Q: The target is a plant bHLH transcription factor ACT-like domain-containing protein from Pentapetalae; the sequence may be one domain of it.
Target sequence: MASKLQKRMTLRRKLHVLKTLTNSKSEVKVEKVGEEFLVRVTCKKGQDVLVSILEAFEEMGLNVLQARVSCNYFLNIEAIVKAQDQGIDVREITQAVHKAIGKQDGEGTQIL
Starting minibinder, 64 residues: NPPTYTLVVKFKEPNMNGVFRDMLLVFEEMVDDPKELIKFFTADGRRFVAERIGNDIVITELPQ

Modelled complex:
């Protein structure tokens, strides 16, 4: 008896999460902290998204110093990175990460 | 319901992106397959063990 009610409540939560994933954008926040950047990403779980983000860091000359990655219905990443040279700003990192996430969703648009 | 998995790493030196890539590949494999432990080498010859501890996947460098 109680398990059927709990199952229905669980299904409603899963449907809400799925609806949120289909209706929401990726979230990317980048902050400069001293000589390092704190990169926070929340996006839909997808194949190779993590590797695509890391490839974007490598193309920009960003070394990953520390990272926390969580995987469930969403992919949550917090990374501390340091630029090898001084030409990189917050906007460039943000745009590159958004582009990396968009590659995994079936590339149809050049601007995210 | 699939469990939530978390990877946490902290590097003591720069230029660790290649190692981190190998860790991400092992992490993704352990997310898909409920192994308790994987030992692996990175391309630069470092040796690591990835262990499942609760919901975390903890990666530790092994001595030479």
């Amino acid at each position: 008896m109680a398990s059927k009610l709990q199952k229905r409540m669980t299904l409603r939560r899963k449907l809400h999460v799925l609806k949120t994933l289909t209706n929401s954008k990726s979230e990317v926040k980048v902050e400069k902290v001293g000589e390092e950047f704190l990169v926070r990403v929340t996006c839909k779980k997808g194949q190779d998204v993590l590797v695509s983000i890391l490839e974007a860091f490598e193309e920009m000359g960003l070394n990953v110093l520390q990272a926390r990655v969580s995987c469930n219905y969403f992919l949550n990443i917090e990374a501390i990175v340091k630029a090898q040279d001084q030409g990189i700003d917050v906007r460039e990192i943000t745009q590159a990460v958004h582009k990396a996430i968009g590659k995994q969703d079936g590339e149809g648009t050049q601007i995210l | 319901n699939p469990p939530t998995y978390t990877l946490v790493v902290k590097f003591k030196e720069p230029n660790m992106n290649g190692v981190f890539r190998d860790m991400l590949l092992v992490f993704e494999e352990m997310v898909d397959d409920p192994k308790e432990l994987i030992k692996f080498f990175t391309a630069d010859g470092r040796r690591f063990v990835a262990e499942r501890i609760g919901n975390d996947i903890v990666i530790t460098e092994l001595p030479q």
Everything said here about structures and binding is a structural model's prediction: likely, but not verified by experiment. The starting design is the first reference. What's the verdict on F41E?

A: F41 sits in the binder's second strand and has no steady contact with the target. The verdict is neutral: predicted binding is about unchanged. E41 makes no steady contact either, so trading an aromatic ring for a negative charge probably matters little this far from the interface. The reference stays as it is.

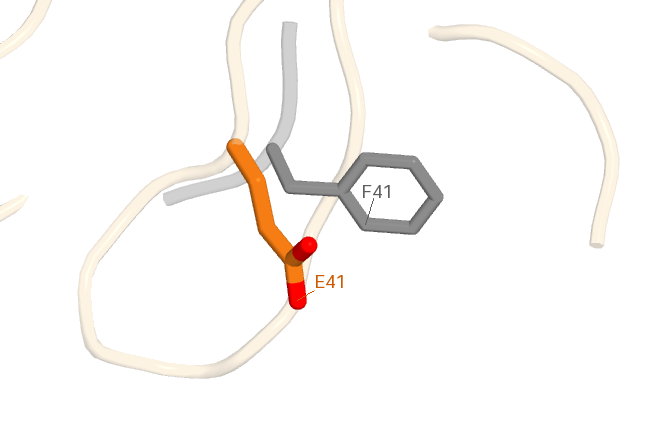
F41E on the binder, with the old side chain in gray and the new one in orange; no target residue, which would be blue, is close enough to be drawn. These views use one predicted model apiece and draw its polar contacts as dashes; the description keeps to bonds found in a majority of the models.

Q: Is binding to the target enhanced by the F11Y+L24A+E28D variant?

A: F11, in the binder's first strand, packs against the target's V64 and L65 and pairs backbone to backbone with L65. L24, in the binder's first helix, packs on the target's L50 and L54. E28, further along that helix, packs on L50 with its negative charge near the target's like-charged D48. No, predicted binding is greatly diminished. The model no longer finds a dependable docking, so there are no new contacts to read. L24A shrinks a greasy side chain that faces two leucines, which may contribute, but three swaps arrive together and the blame can't be divided.

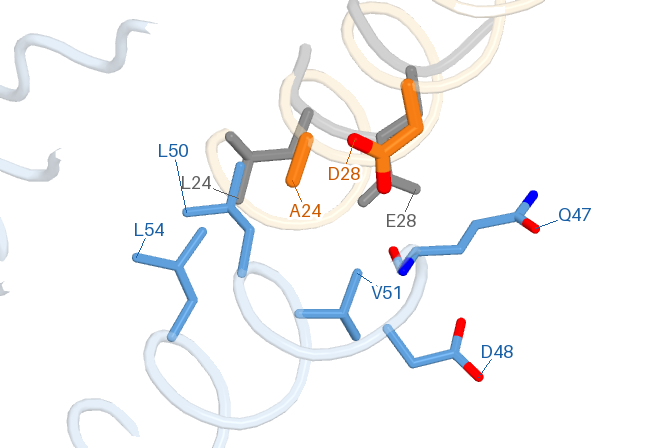
L24A and E28D on the binder, with the target's Q47, D48, L50, V51 and L54.

Q: Does the V8E variant represent an improvement in binding to the target?

A: V8 lies in the binder's first strand and packs on the target's R68. No; predicted binding is neither better nor worse. E8 forms a salt bridge with R68, and the binder shifts somewhat in its pose. The new charge pairing is perhaps offset by the packing it replaces. The reference keeps V8.

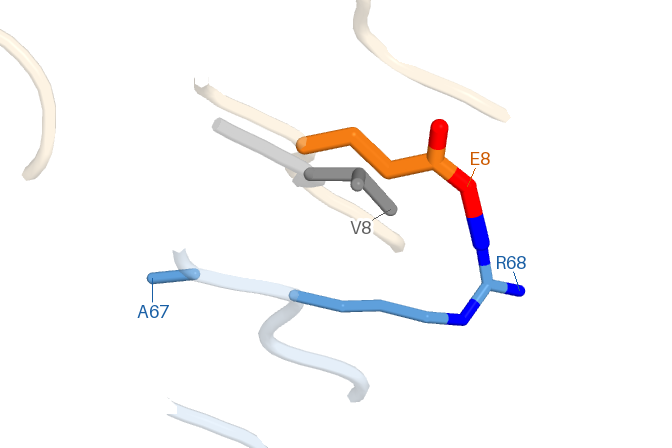
V8E, with the old binder laid onto the new pose, beside the target's A67 and R68.

Q: Comment on whether M16F favours or disfavours binding to the target.

A: M16 is in the loop just before the binder's first helix, without a steady target contact. The swap strongly disfavours binding in the prediction, and the confident placement is lost. The contacts don't explain this. One possibility is that the bulkier aromatic ring doesn't fit where methionine does.

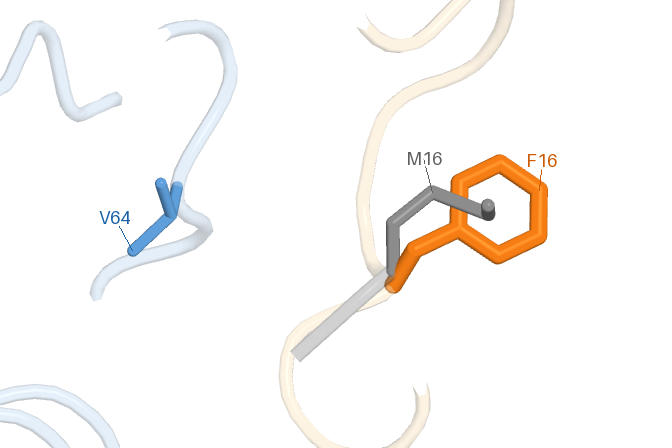
M16F, with the variant laid onto the earlier design's pose, beside the target's V64.

Q: What's the verdict on Y5K+F20M+F27L?

A: Y5, in the binder's first strand, pairs backbone to backbone with the target's C71. On the binder's helix, F20 packs on the target's L54, V64 and A67, while F27 packs on L50, V69 and C71. Unfavourable, with far weaker predicted binding. No trustworthy pose remains. Two aromatic rings leave a greasy target surface at once, a likely part of the problem, though Y5K may share in it.

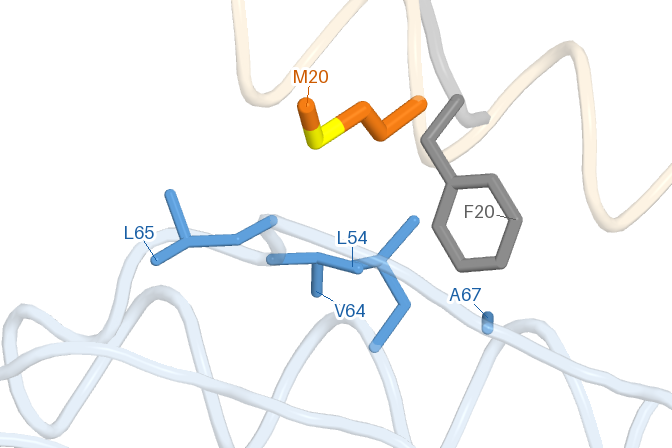
F20M, with the variant laid onto the earlier design's pose, beside the target's L54, V64, L65 and A67.

Q: Is binding to the target enhanced by the L7Y+K10M+L24A variant?

A: In the binder's first strand, L7 pairs backbone to backbone with the target's V69, and K10 packs on Q66. L24, on the helix, packs on the target's L50 and L54. No, predicted binding is greatly diminished, and the docking becomes unreliable. L24A is present in an earlier step with the same result, so lost greasy packing is a reasonable suspect. It has company both times, so the case stays open.

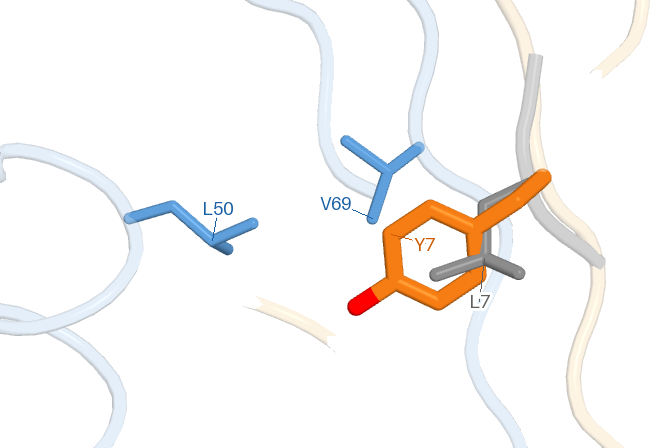
L7Y on the binder, with the target's L50 and V69.

Q: Does the N17S variant represent an improvement in binding to the target?

A: N17 sits near the start of the binder's first helix. It packs on the target's L54 and E58, and its side chain hydrogen-bonds to the backbone of L62 and V64. No, a severe regression in predicted binding, with no dependable pose left. This is a single swap, so the loss belongs to this position. Serine is polar too, but shorter, and probably can't keep both the packing and the hydrogen bonds.

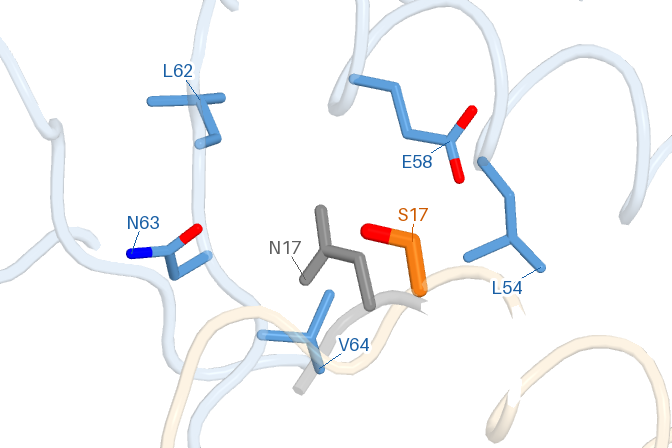
N17S on the binder, with the target's L54, E58, L62, N63 and V64.

Q: Comment on whether P3D+T4F+F20V favours or disfavours binding to the target.

A: P3 and T4 are in the loop leading into the binder's first strand; P3 only grazes the target's C71, and T4 packs on N72. F20, on the helix, packs on the target's L54, V64 and A67. The trio strongly disfavours binding in the prediction, and the model loses its grip on the pose. Valine is smaller than phenylalanine and would likely cover less of that greasy patch, but the other two swaps may also matter.

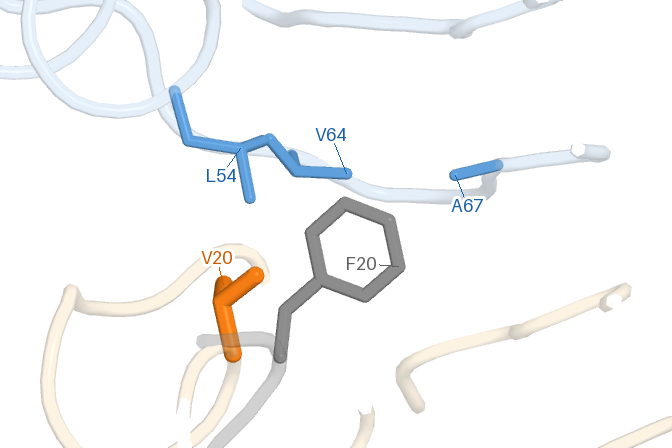
F20V on the binder, with the target's L54, V64 and A67.

Q: What's the verdict on P34G?

A: P34 is in the loop after the binder's first helix and has no steady target contact. Favourable: predicted binding improves by a large margin. G34 doesn't touch the target steadily either, so the contacts don't explain the gain. Glycine is more flexible than proline, which may let the binder settle into a better shape. The reference is now the starting design plus P34G.

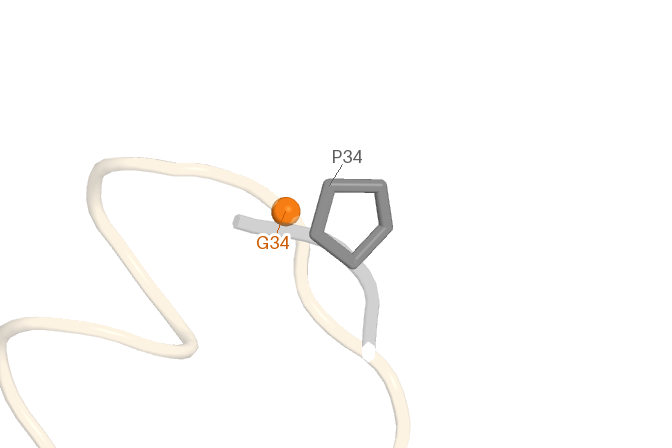
P34G on the binder; no target residue is close enough to be drawn.

Q: Is binding to the target enhanced by the V8M variant?

A: V8 still packs on the target's R68 in the new reference. No, predicted binding is essentially unaltered. M8 also packs on R68, while the binder's F11 loses its packing on the target's L65. Valine and methionine are both uncharged and greasy, so one can plausibly stand in for the other. The reference keeps V8.

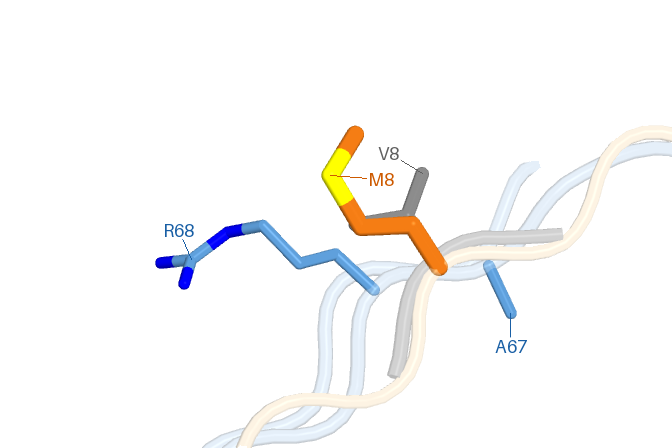
V8M on the binder, with the target's A67 and R68.

Q: Does the P14G variant represent an improvement in binding to the target?

A: P14 is in the loop between the binder's first strand and first helix, where it makes only slight contact with the target's N63. No, a severe regression in predicted binding, and the confident docking disappears. So slight a contact hardly accounts for that. Glycine may leave this loop too flexible, whereas the same swap at position 34 is predicted to help.

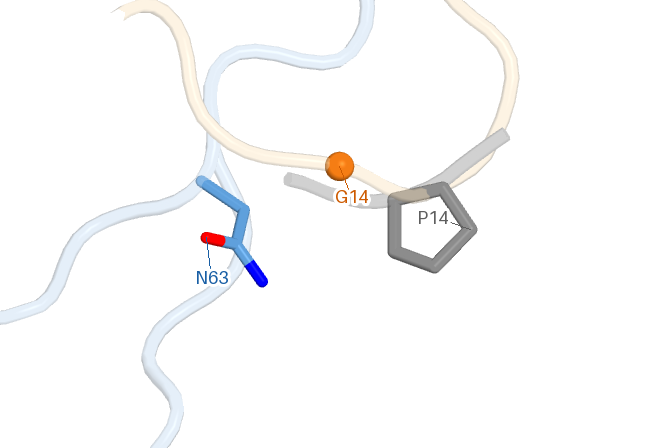
P14G on the binder, with the target's N63.

Q: Comment on whether D32E favours or disfavours binding to the target.

A: D32, near the end of the binder's first helix, forms a salt bridge with the target's K45. The swap does neither: predicted binding stays about the same. E32 keeps the negative charge but has no steady target contact, while the binder's P2 now packs on the target's N72. Perhaps the salt bridge adds little, or the new packing makes up for it. The reference keeps D32.

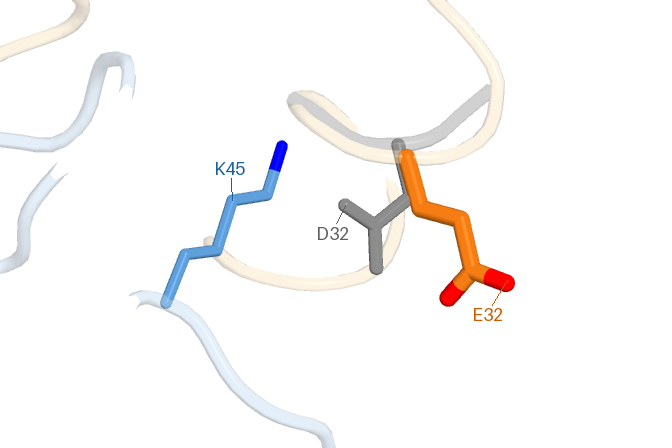
D32E on the binder, with the target's K45.

Q: What's the verdict on F40P?

A: F40 sits in the binder's second strand, with no steady target contact. Unfavourable, with weaker predicted binding. P40 doesn't reach the target either, but the binder's F27 loses its packing on the target's L50. Proline generally suits strands poorly, so the swap probably disturbs the binder's own fold and harms the interface indirectly.

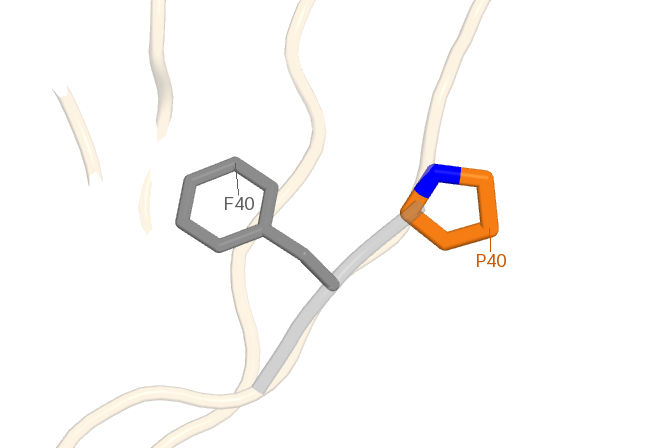
F40P, with the old binder laid onto the new pose; no target residue is close enough to be drawn.

Q: Is binding to the target enhanced by the Y5F+V8I+L24M variant?

A: Y5 pairs backbone to backbone with the target's C71, V8 packs on R68, and L24 packs on L50. No, predicted binding is greatly diminished. Yet F5 keeps the backbone pairing, I8 still packs on R68, and M24 packs on both L50 and V69. Elsewhere on the binder, N17 gains a hydrogen bond to the target's E58 and packing on V64 but loses its packing on L54, and F27 loses L50. Those losses may contribute, but the contacts don't fully explain so large a drop.

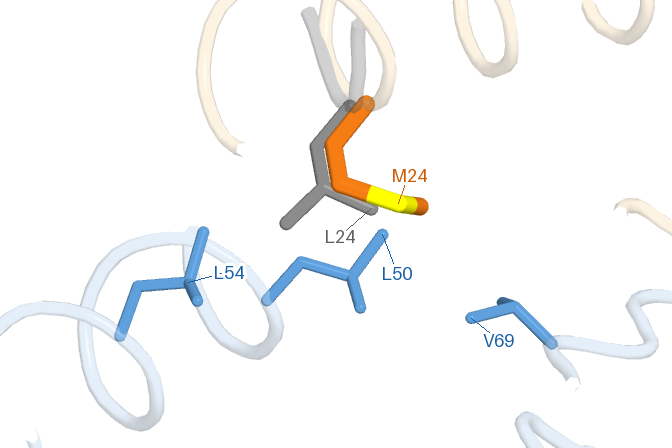
L24M on the binder, with the target's L50, L54 and V69.

Q: Does the F11V+N17F+F27M variant represent an improvement in binding to the target?

A: F11 packs on the target's V64 and L65 and pairs with L65 through its backbone. N17 packs on L54 and E58, and its side chain hydrogen-bonds to the backbone of L62 and V64. F27 packs on L50, V69 and C71. No, a severe regression in predicted binding, with no reliable pose. Phenylalanine's side chain can't make N17's hydrogen bonds, a likely contributor, though the three swaps aren't separated.

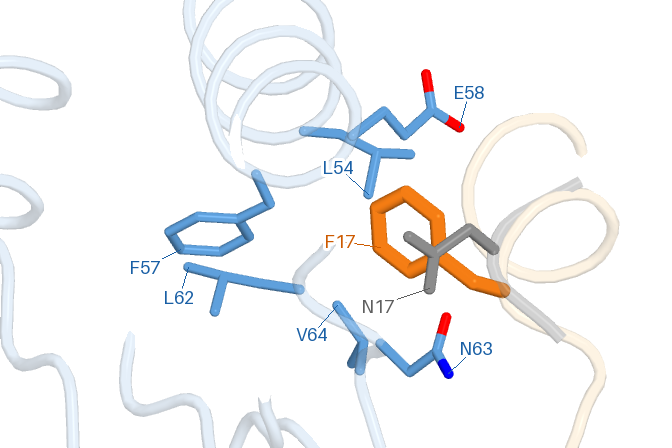
N17F, with the variant laid onto the earlier design's pose, beside the target's L54, F57, E58, L62, N63 and V64.

Q: Comment on whether P14E+F41E+R52K favours or disfavours binding to the target.

A: P14 makes slight contact with the target's N63; F41 and R52, in the binder's second and third strands, have no steady target contact. The trio favours binding: the prediction is better than the reference. E14 forms a salt bridge with the target's K82, and the neighbouring N15 gains a hydrogen bond to Q84. E41 and K52 still have no steady contact. The opposite charges at E14 and K82 are the likeliest source of the gain, but R52K is never tried alone, so the credit isn't settled. All three swaps join P34G in the reference.

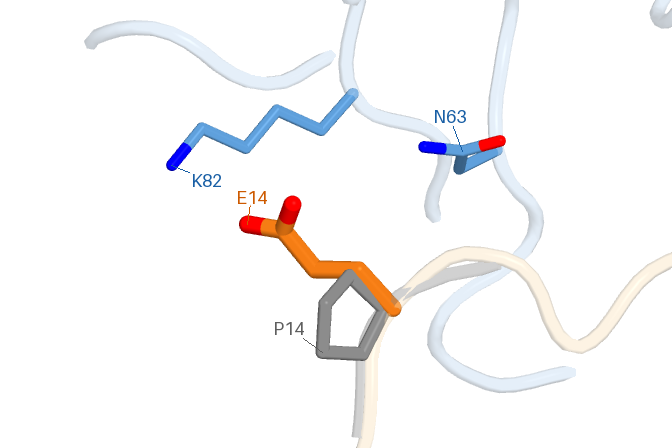
P14E on the binder, with the target's N63 and K82.

Q: Which design is best overall?

A: This last one, which carries P14E, P34G, F41E and R52K and is predicted to bind far better than the starting design.
Final sequence: NPPTYTLVVKFKEENMNGVFRDMLLVFEEMVDDGKELIKFETADGRRFVAEKIGNDIVITELPQ

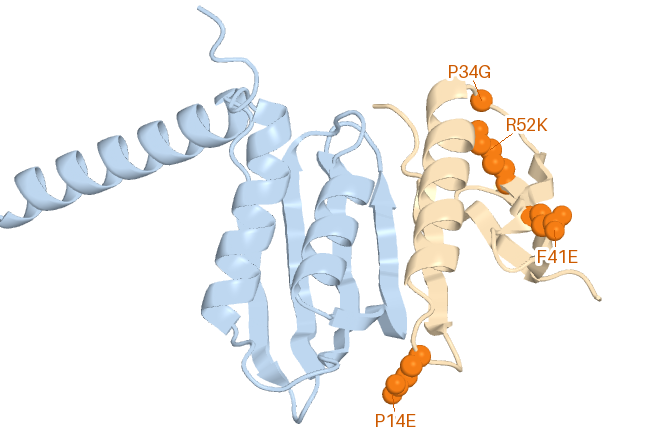
The whole final complex, with the target in pale blue, the binder in pale orange, and the side chains that differ from the start as orange spheres.

Q: What does this target want from a binder?

A: The predictions favor a strand that pairs with the target's own strand, plus a helix with a greasy face. In the strand, the backbones of Y5, L7, V9 and F11 pair with the target's C71, V69, A67 and L65. Position 8, beside R68, looks tolerant: valine, glutamate and methionine come out about equal.

On the helix, F20, L24 and F27 cover a greasy surface that includes the target's L50, L54, V64 and V69. Large greasy side chains look like the safe choice there. Every step that alters one of them is predicted to be far worse, but always alongside other swaps, so no single position is proven critical. N17 has the clearest case: serine alone is predicted to be very damaging, so keep asparagine, which combines packing with hydrogen bonds to the target's backbone. R21 pairs with the target's E55, a sensible match of charges that no step tests.

At position 14, a negative charge near K82 looks promising, though its benefit isn't isolated; avoid glycine. Away from the contacts, the predictions favor glycine at position 34 and warn against phenylalanine at 16 and proline at 40. Residues that never touch the target can still decide how well the binder is predicted to hold it.